Q: A tryptophan next to a tyrosine marks the site on this target, a glutaredoxin family protein from Actinomadura logoneensis.

The target reads: MLGKPGCHLCDVAREVILRVVADEGVRFEERDITRDEELHREYWEQIPVTLVNGVQTDYWRVNEKRLRAAIAKRRS

The starting design, an 88-residue minibinder with three helices, reads: SFHRRFRRRIRRLKQEEDISDALFDELEDRHEGMRDFLASRAREIERLRASGSASAAEIAELERRLREWQRVLPVLRDLVRSARRARQ

In silico complex, binder last:
């Protein structure tokens, strides 16, 4: 997930993602976009951004159904 | 840019007469997500102003970007409403 500190939507998305990754047995990584000005400028309008194996699957919200489907599609 | 790509997609979808159930569900979700995003960023700007942690120029730029997105909200809302009517 791409996000930043102080982002309430990022906190909401993280809760959903953590539940899904626990069920699916997959790895979760979070990146703070404020550590790179170009990333911050580019993604300020999009975060929270959800990626599965580097492919963006969602922005602004994480939809649990879409996330589970994306994980299933990528597990091969 | 993400804003330009998003507006382009909205324009293309307005030309479509046949929107699938999955696409319609996505559009409804994007509409709700955009409302959440606008509220979240407005609160961020207020926090930055109150704390003094950002310059007036930085705040003005963020406000400008947010206003550009606020103009898209009614366009997306109308697209969702039109798609809902077409599916009935």
């Amino acid at each position: 997930m791409l996000g930043k500190p102080g982002c309430h939507l990022c906190d909401v998305a993280r809760e959903v993602i953590l539940r899904v990754v626990a069920d699916e047995g997959v790895r979760f990584e979070e990146r703070d976009i404020t550590r790179d000005e170009e990333l911050h400028r580019e993604y300020w309008e999009q975060i929270p951004v959800t990626l599965v194996n580097g492919v963006q699957t969602d922005y602004w919200r994480v939809n649990e159904k879409r996330l589970r489907a994306a994980i299933a599609k990528r597990r091969s | 840019s993400f804003h330009r790509r998003f507006r382009r997609r909205i324009r293309r979808l307005k030309q479509e007469e046949d929107i699938s159930d999955a696409l319609f569900d996505e559009l409804e979700d994007r509409h709700e997500g955009m409302r959440d995003f606008l509220a979240s960023r407005a609160r961020e700007i207020e926090r930055l102003r109150a704390s003094g942690s950002a310059s007036a120029a930085e705040i003005a730029e963020l406000e400008r970007r947010l206003r550009e997105w606020q103009r898209v909200l009614p366009v997306l809302r109308d697209l969702v409403r039109s798609a809902r009517r077409a599916r009935q």

What kind of evidence is there for its mutants?

A: All structures and changes in binding come from computation, with nothing measured. Each mutant carries replacements in the binder and is compared with the template, the best design so far.

Q: Should p.Ser40Gln with p.Leu62Ala go into affinity maturation?

A: Yes; the pair is predicted to boost binding, and this mutant becomes the template. In helix 2, Ser40 only rests against target Leu9, whereas the longer Gln40 also reaches target Cys7 and hydrogen-bonds to the backbone of target His8 and Leu9. That plausibly outweighs losing the contact between Leu62, in helix 3, and target Trp44.

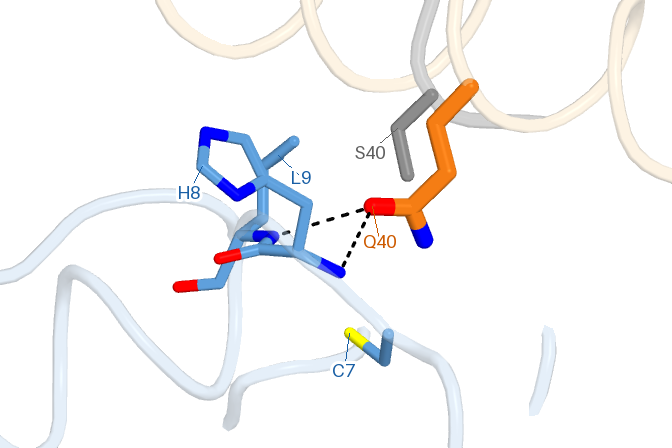
The p.Ser40Gln replacement, old side chain gray and new orange, with target Cys7, His8 and Leu9 in blue. Throughout, dashed lines are the polar contacts of just the one model drawn; the discussion ignores those that don't recur across predictions.

Q: True or false: the p.Phe2Tyr, p.Phe37Tyr mutant and the template bind about equally?

A: False; predicted binding is far worse. In helix 1, Tyr2 gains a hydrogen bond to target Tyr59 but loses the phenylalanine's contacts with target Glu45 and Trp60. Tyr37 keeps its packing and bonds to the backbone of target Trp44. Burying the hydroxyls may cost more than these bonds repay.

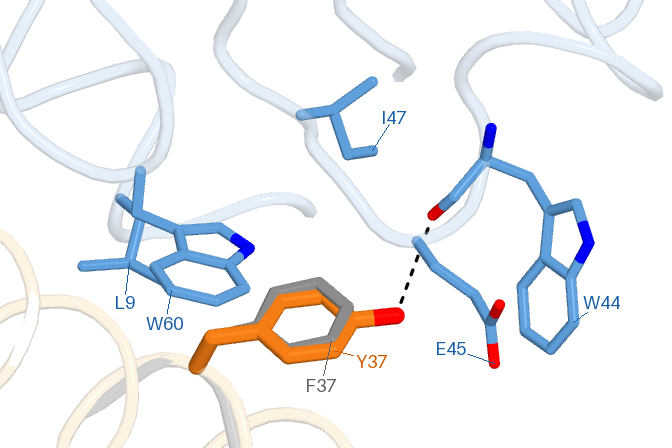
The p.Phe37Tyr replacement amid target Leu9, Trp44, Glu45 and Trp60.

Q: After p.Lys14Ala, p.Gln40Ser and p.Ala50Arg, does the binder hold on more or less avidly?

A: Less avidly, the prediction says. Positions 14 and 50 make no lasting target contact before or after, while Ser40 gives up the glutamine's packing and backbone hydrogen bonds, the likeliest cause.

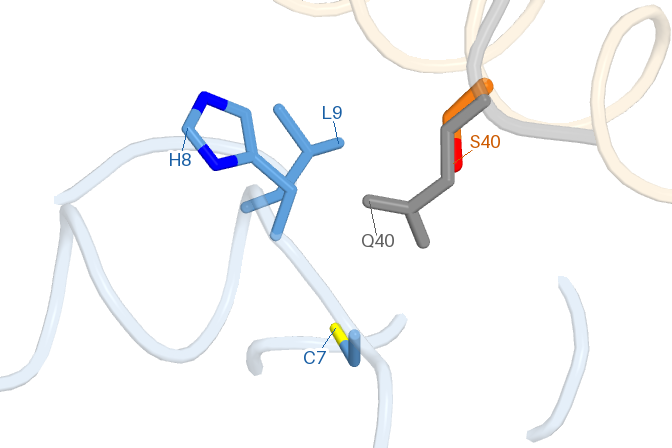
The p.Gln40Ser replacement beside target Cys7, His8 and Leu9.

Q: Do p.Phe2Trp and p.Asp29Gln belong in the maturation round?

A: No; they are expected to undermine binding. The bulkier Trp2 loses touch with target Trp60. Gln29 trades salt bridges with target Arg61 and Arg66 for neutral contacts, including hydrogen bonds to target Asp58 and Arg66. Either replacement could be responsible.

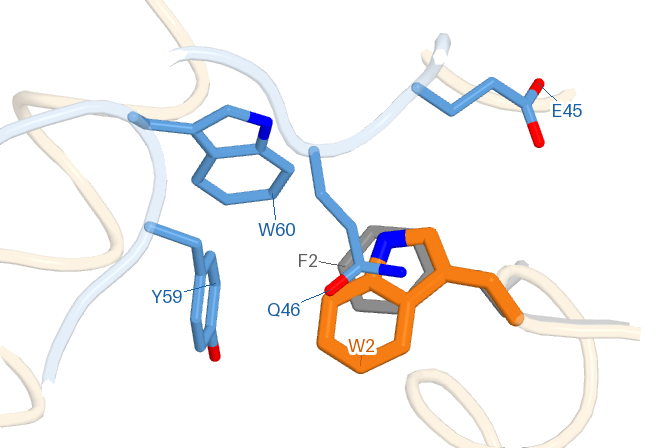
The p.Phe2Trp replacement with target Glu45, Gln46, Tyr59 and Trp60.

Q: Claim: p.Gly33Tyr, p.Glu44Gln and p.Arg65Lys together leave binding about equal. True?

A: False; computed binding is far worse, and the mutant cannot be placed reliably on the target. In the template, Gly33 grazes target Leu9, Trp60 and Arg61, Glu44 pairs with target Lys4, and Arg65 with target Glu45. Crowding and disturbed salt bridges are possible causes.

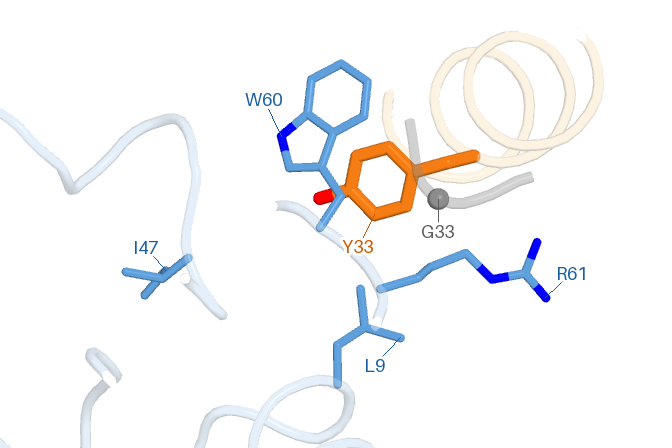
The p.Gly33Tyr replacement near target Leu9, Ile47, Trp60 and Arg61.

Q: With p.Asp25Glu, p.Met34Leu and p.Arg47Glu, is binding tighter or looser?

A: Apparently neither; modelled binding looks unchanged, so the template stays. Asp25 only brushes target Arg66, while Glu25 reaches target Asn63 and Lys65. Leu34 lies against target Trp60 as methionine does, and position 47 loses a marginal touch on target Gly6.

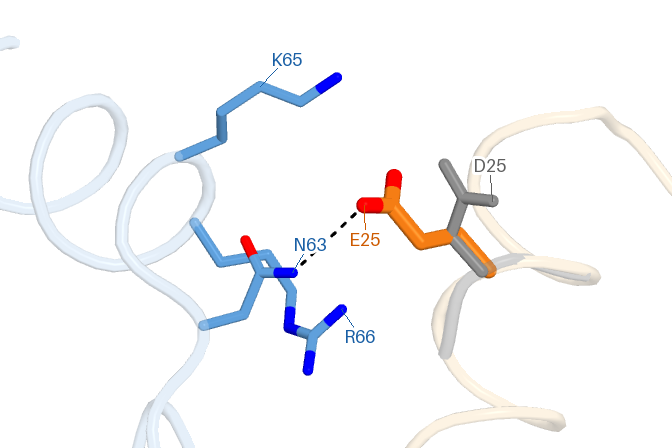
The p.Asp25Glu replacement with target Asn63, Lys65 and Arg66.

Q: Should p.Gly33Tyr with p.Arg65Gln go forward?

A: No; predicted binding falls sharply. Tyr33 lies against target Trp60 and Arg61, but binder Glu32 stops packing against that arginine, which suggests crowding. Gln65 still touches target Trp44 but lacks the charge for a salt bridge with target Glu45.

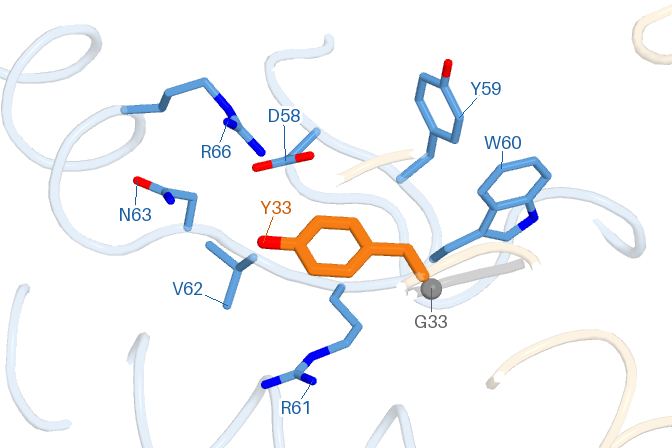
The p.Gly33Tyr replacement with target Asp58, Tyr59, Trp60 and Arg61.

Q: True or false: a mutant with p.Asp36Asn, p.Glu44Arg and p.Arg65His roughly matches the template?

A: False; it is predicted to bind far worse, and its position on the target is uncertain. Template Asp36 rests on target Leu9, while Glu44 and Arg65 form salt bridges. Arg44 might repel target Lys4, and a short, mostly neutral histidine probably serves target Glu45 poorly.

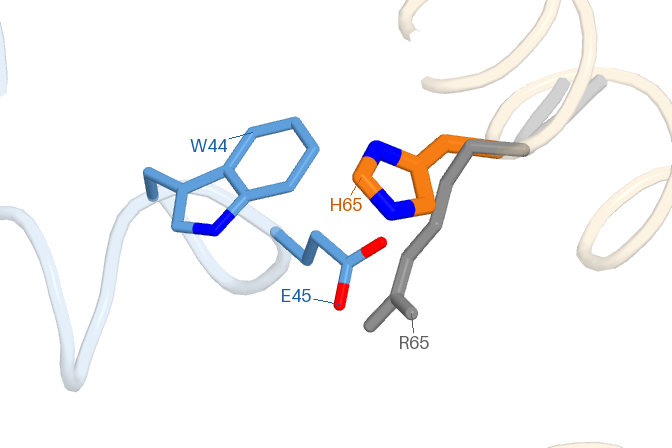
The p.Arg65His replacement, laid onto the template's pose, with target Trp44 and Glu45.

Q: After p.Asp25Glu, p.Met34Lys and p.Arg65Leu, is binding more or less avid?

A: Less avid, as modelled. Position 25 still only skims target Arg66. Lys34 keeps contact with target Trp60 but brings charge to a hydrophobic patch, and binder Trp69 loses that tryptophan while gaining target Trp44. Leu65 forfeits the arginine's contacts with target Trp44 and Glu45, which may also contribute.

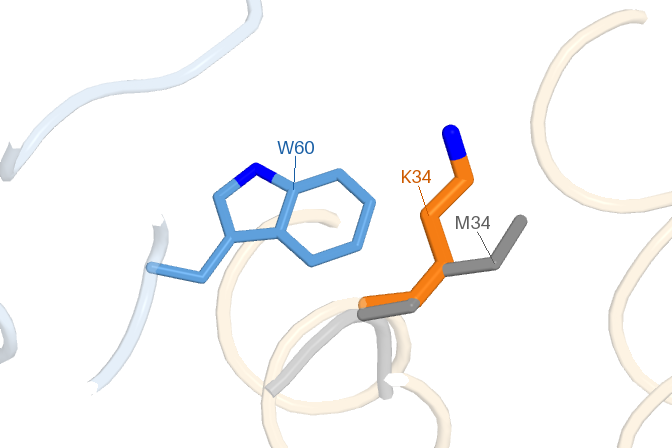
The p.Met34Lys replacement beside target Trp60.

Q: Should maturation include p.Glu26Tyr, p.Arg30Leu and p.Glu44Ser?

A: No; together they are expected to weaken binding greatly. Leu30 still leans on target Tyr59 but loses the hydrogen bond to it and the salt bridge with target Asp58. Ser44 lets go of target Lys4. Tyr26 meets target Arg66 more fully than the glutamate does, apparently too little compensation.

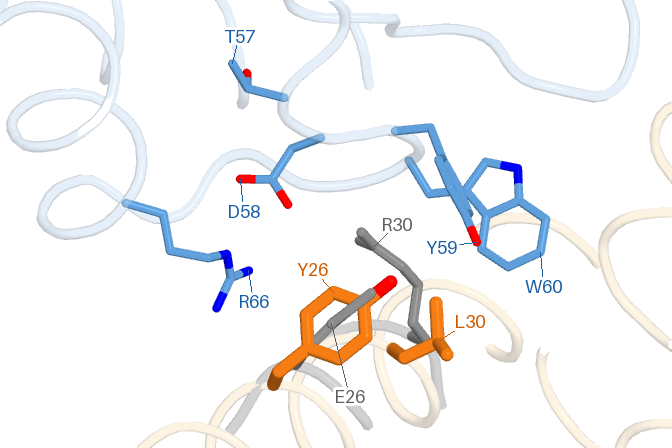
The p.Arg30Leu and p.Glu26Tyr replacements with target Asp58, Tyr59 and Arg66.

Q: Claim: the p.Phe6Tyr, p.Arg30Phe mutant binds about as well as the template. Is that so?

A: No; computed binding is much weaker, with no dependable bound arrangement. Template Phe6 sits against target Tyr59 and Trp60, where a hydroxyl may fit badly, and Phe30 has no charge to offer target Asp58. Both explanations are tentative.

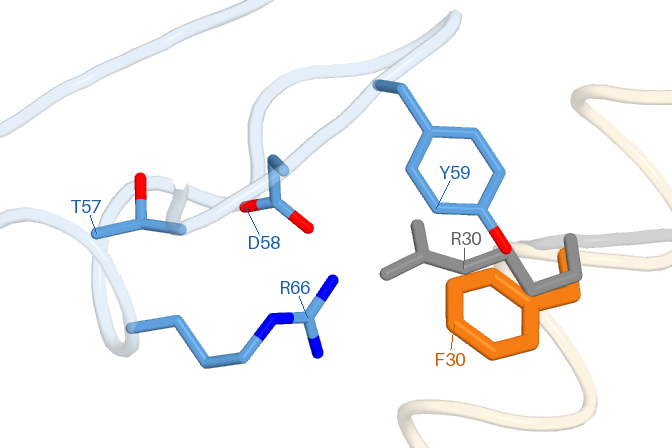
The p.Arg30Phe replacement near target Thr57, Asp58, Tyr59 and Arg66.

Q: After p.Lys14Ala, p.Ala22Asp and p.Met34Leu, does it bind more or less avidly?

A: More avidly, by prediction, and this mutant becomes the template. Asp22 forms a salt bridge with target Lys65 where alanine has no stable contact. Leu34 preserves the packing against target Trp60, and position 14 stays off the interface. The new charge pair is the likeliest contributor, though no mutant isolates it.

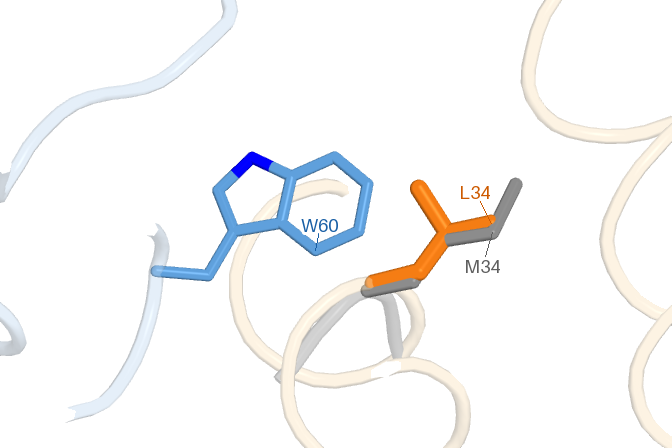
The p.Met34Leu replacement beside target Trp60.

Q: Should p.Leu23Glu, p.Ala56Pro and p.Glu61Arg join the maturation round?

A: They are optional; predicted binding seems unaffected, and they are not kept. None of these positions holds the target before or after, and a new salt bridge from binder Arg5 to target Glu42 brings no evident net gain.

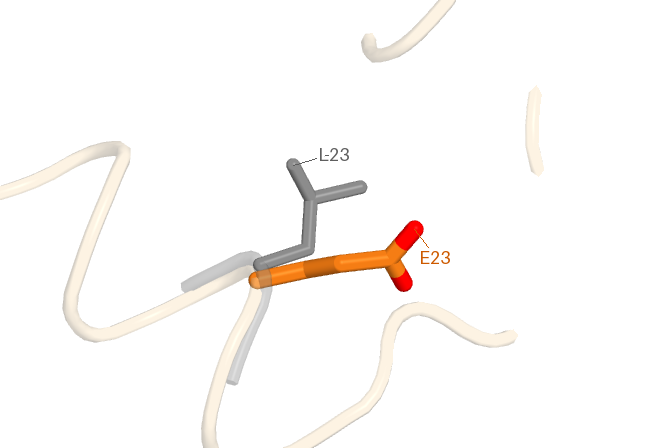
The p.Leu23Glu replacement, with no target residue close enough to draw.

Q: True or false: p.Arg30Ala, p.Asp36Ala and p.Glu44Asp leave binding about level?

A: False; modelled binding is worse. Ala36 still contacts target Leu9 and Asp44 still pairs with target Lys4, but Ala30 loses target Asp58 and scarcely reaches target Tyr59. That points to position 30, although binder Glu32 also loses its salt bridge with target Arg61.

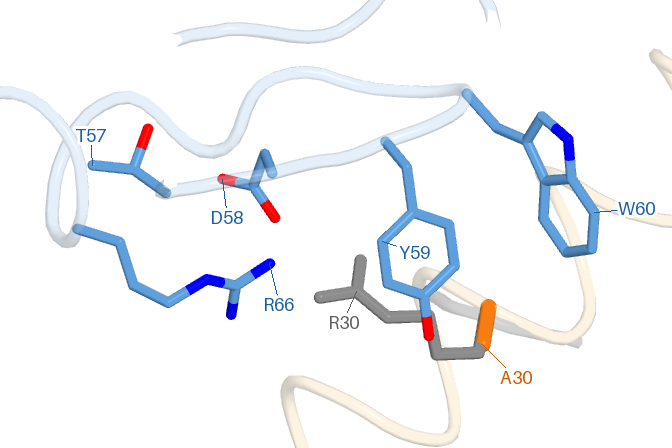
The p.Arg30Ala replacement with target Asp58, Tyr59, Trp60 and Arg66.

Q: With p.Ala50Arg and p.Ala56Pro, is the grip stronger or weaker?

A: Neither, it seems; computed binding is about the same, and the template stands. Both positions remain clear of the target, and an added contact between binder Phe37 and target Leu9 makes no apparent difference.

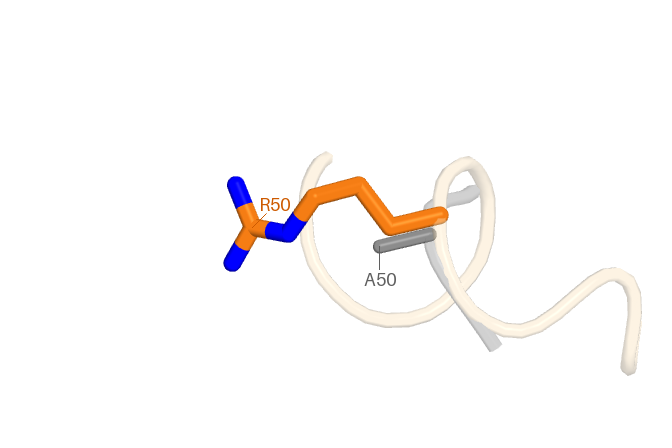
The p.Ala50Arg replacement, with no target residue within drawing range.

Q: Are p.Phe6Gly and p.Arg65Asn worth taking into maturation?

A: No; they are predicted to undermine binding severely. Gly6 removes the ring that lies against target Tyr59 and Trp60, and may loosen helix 1. Asn65 touches target Trp44 but offers target Glu45 only a hydrogen bond in place of a salt bridge, and binder Trp69 stops packing against that glutamate.

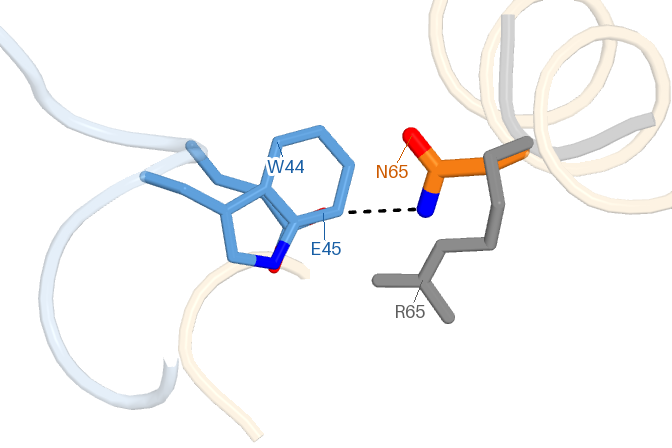
The p.Arg65Asn replacement beside target Trp44 and Glu45.

Q: Claim: the p.Glu44Lys, p.Arg65Gln mutant and the template bind about equally. True or false?

A: False; expected binding is far worse. Lys44 puts a positive charge near target Lys4, probably turning attraction into repulsion. Gln65 contacts target Trp44 but loses the salt bridge with target Glu45. Binder Gln40 also slips from target Cys7 and His8.

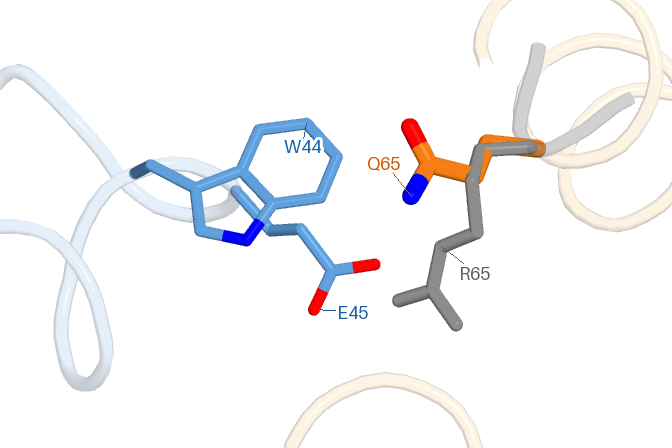
The p.Arg65Gln replacement beside target Trp44 and Glu45.

Q: After p.Glu17Pro and p.Arg81Glu, does the binder attach more or less avidly?

A: Apparently neither; predicted binding looks unchanged, so the template is retained. Position 17, in a loop, and position 81, in helix 3, have no persistent target contact in either form.

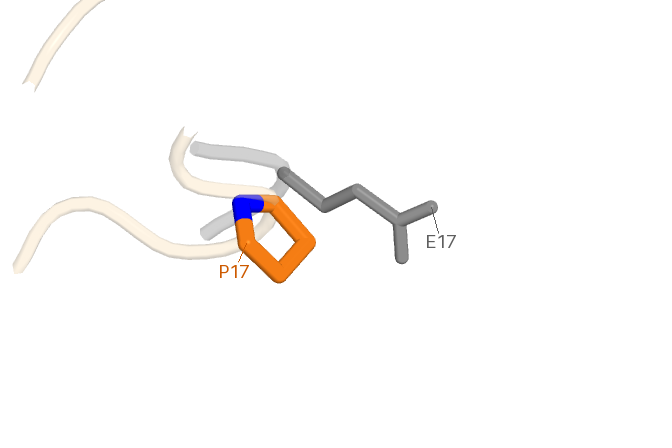
The p.Glu17Pro replacement, with no target residue near enough to show.

Q: Which design is best overall?

A: The one carrying p.Lys14Ala, p.Ala22Asp, p.Met34Leu, p.Ser40Gln and p.Leu62Ala. It is predicted to bind better than the start, with a confidently modelled interface.

Its sequence reads: SFHRRFRRRIRRLAQEEDISDDLFDELEDRHEGLRDFLAQRAREIERLRASGSASAAEIAEAERRLREWQRVLPVLRDLVRSARRARQ

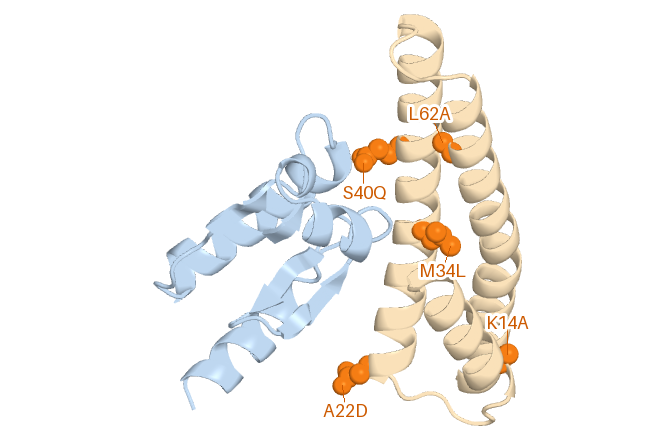
The whole final complex, target pale blue and binder pale orange, with side chains that differ from the start as orange spheres.

Q: What does this target want from a binder?

A: The predictions favor a hydrophobic cover over target Tyr59 and Trp60, supplied by binder Phe2, Phe6, Phe37, Trp69 and leucine or methionine at 34. Beside it, they favor Gln40, long and polar enough to bond with the backbone of target His8 and Leu9.

Around that core, they favor complementary charges: binder Asp22 with target Lys65, Asp29 with target Arg66, Arg30 with target Asp58, Glu32 with target Arg61, Glu44 with target Lys4, and Arg65 with target Glu45. Every mutant altering binder Arg30, Glu44 or Arg65 fares worse, though always alongside other replacements, so individual shares remain uncertain.

With the same caution, the predictions argue against adding hydroxyls to the binder's interface phenylalanines, enlarging Phe2, removing the Phe6 ring, or putting tyrosine at 33 or lysine at 34. Mutants changed only at positions away from the target leave predicted binding about where it is.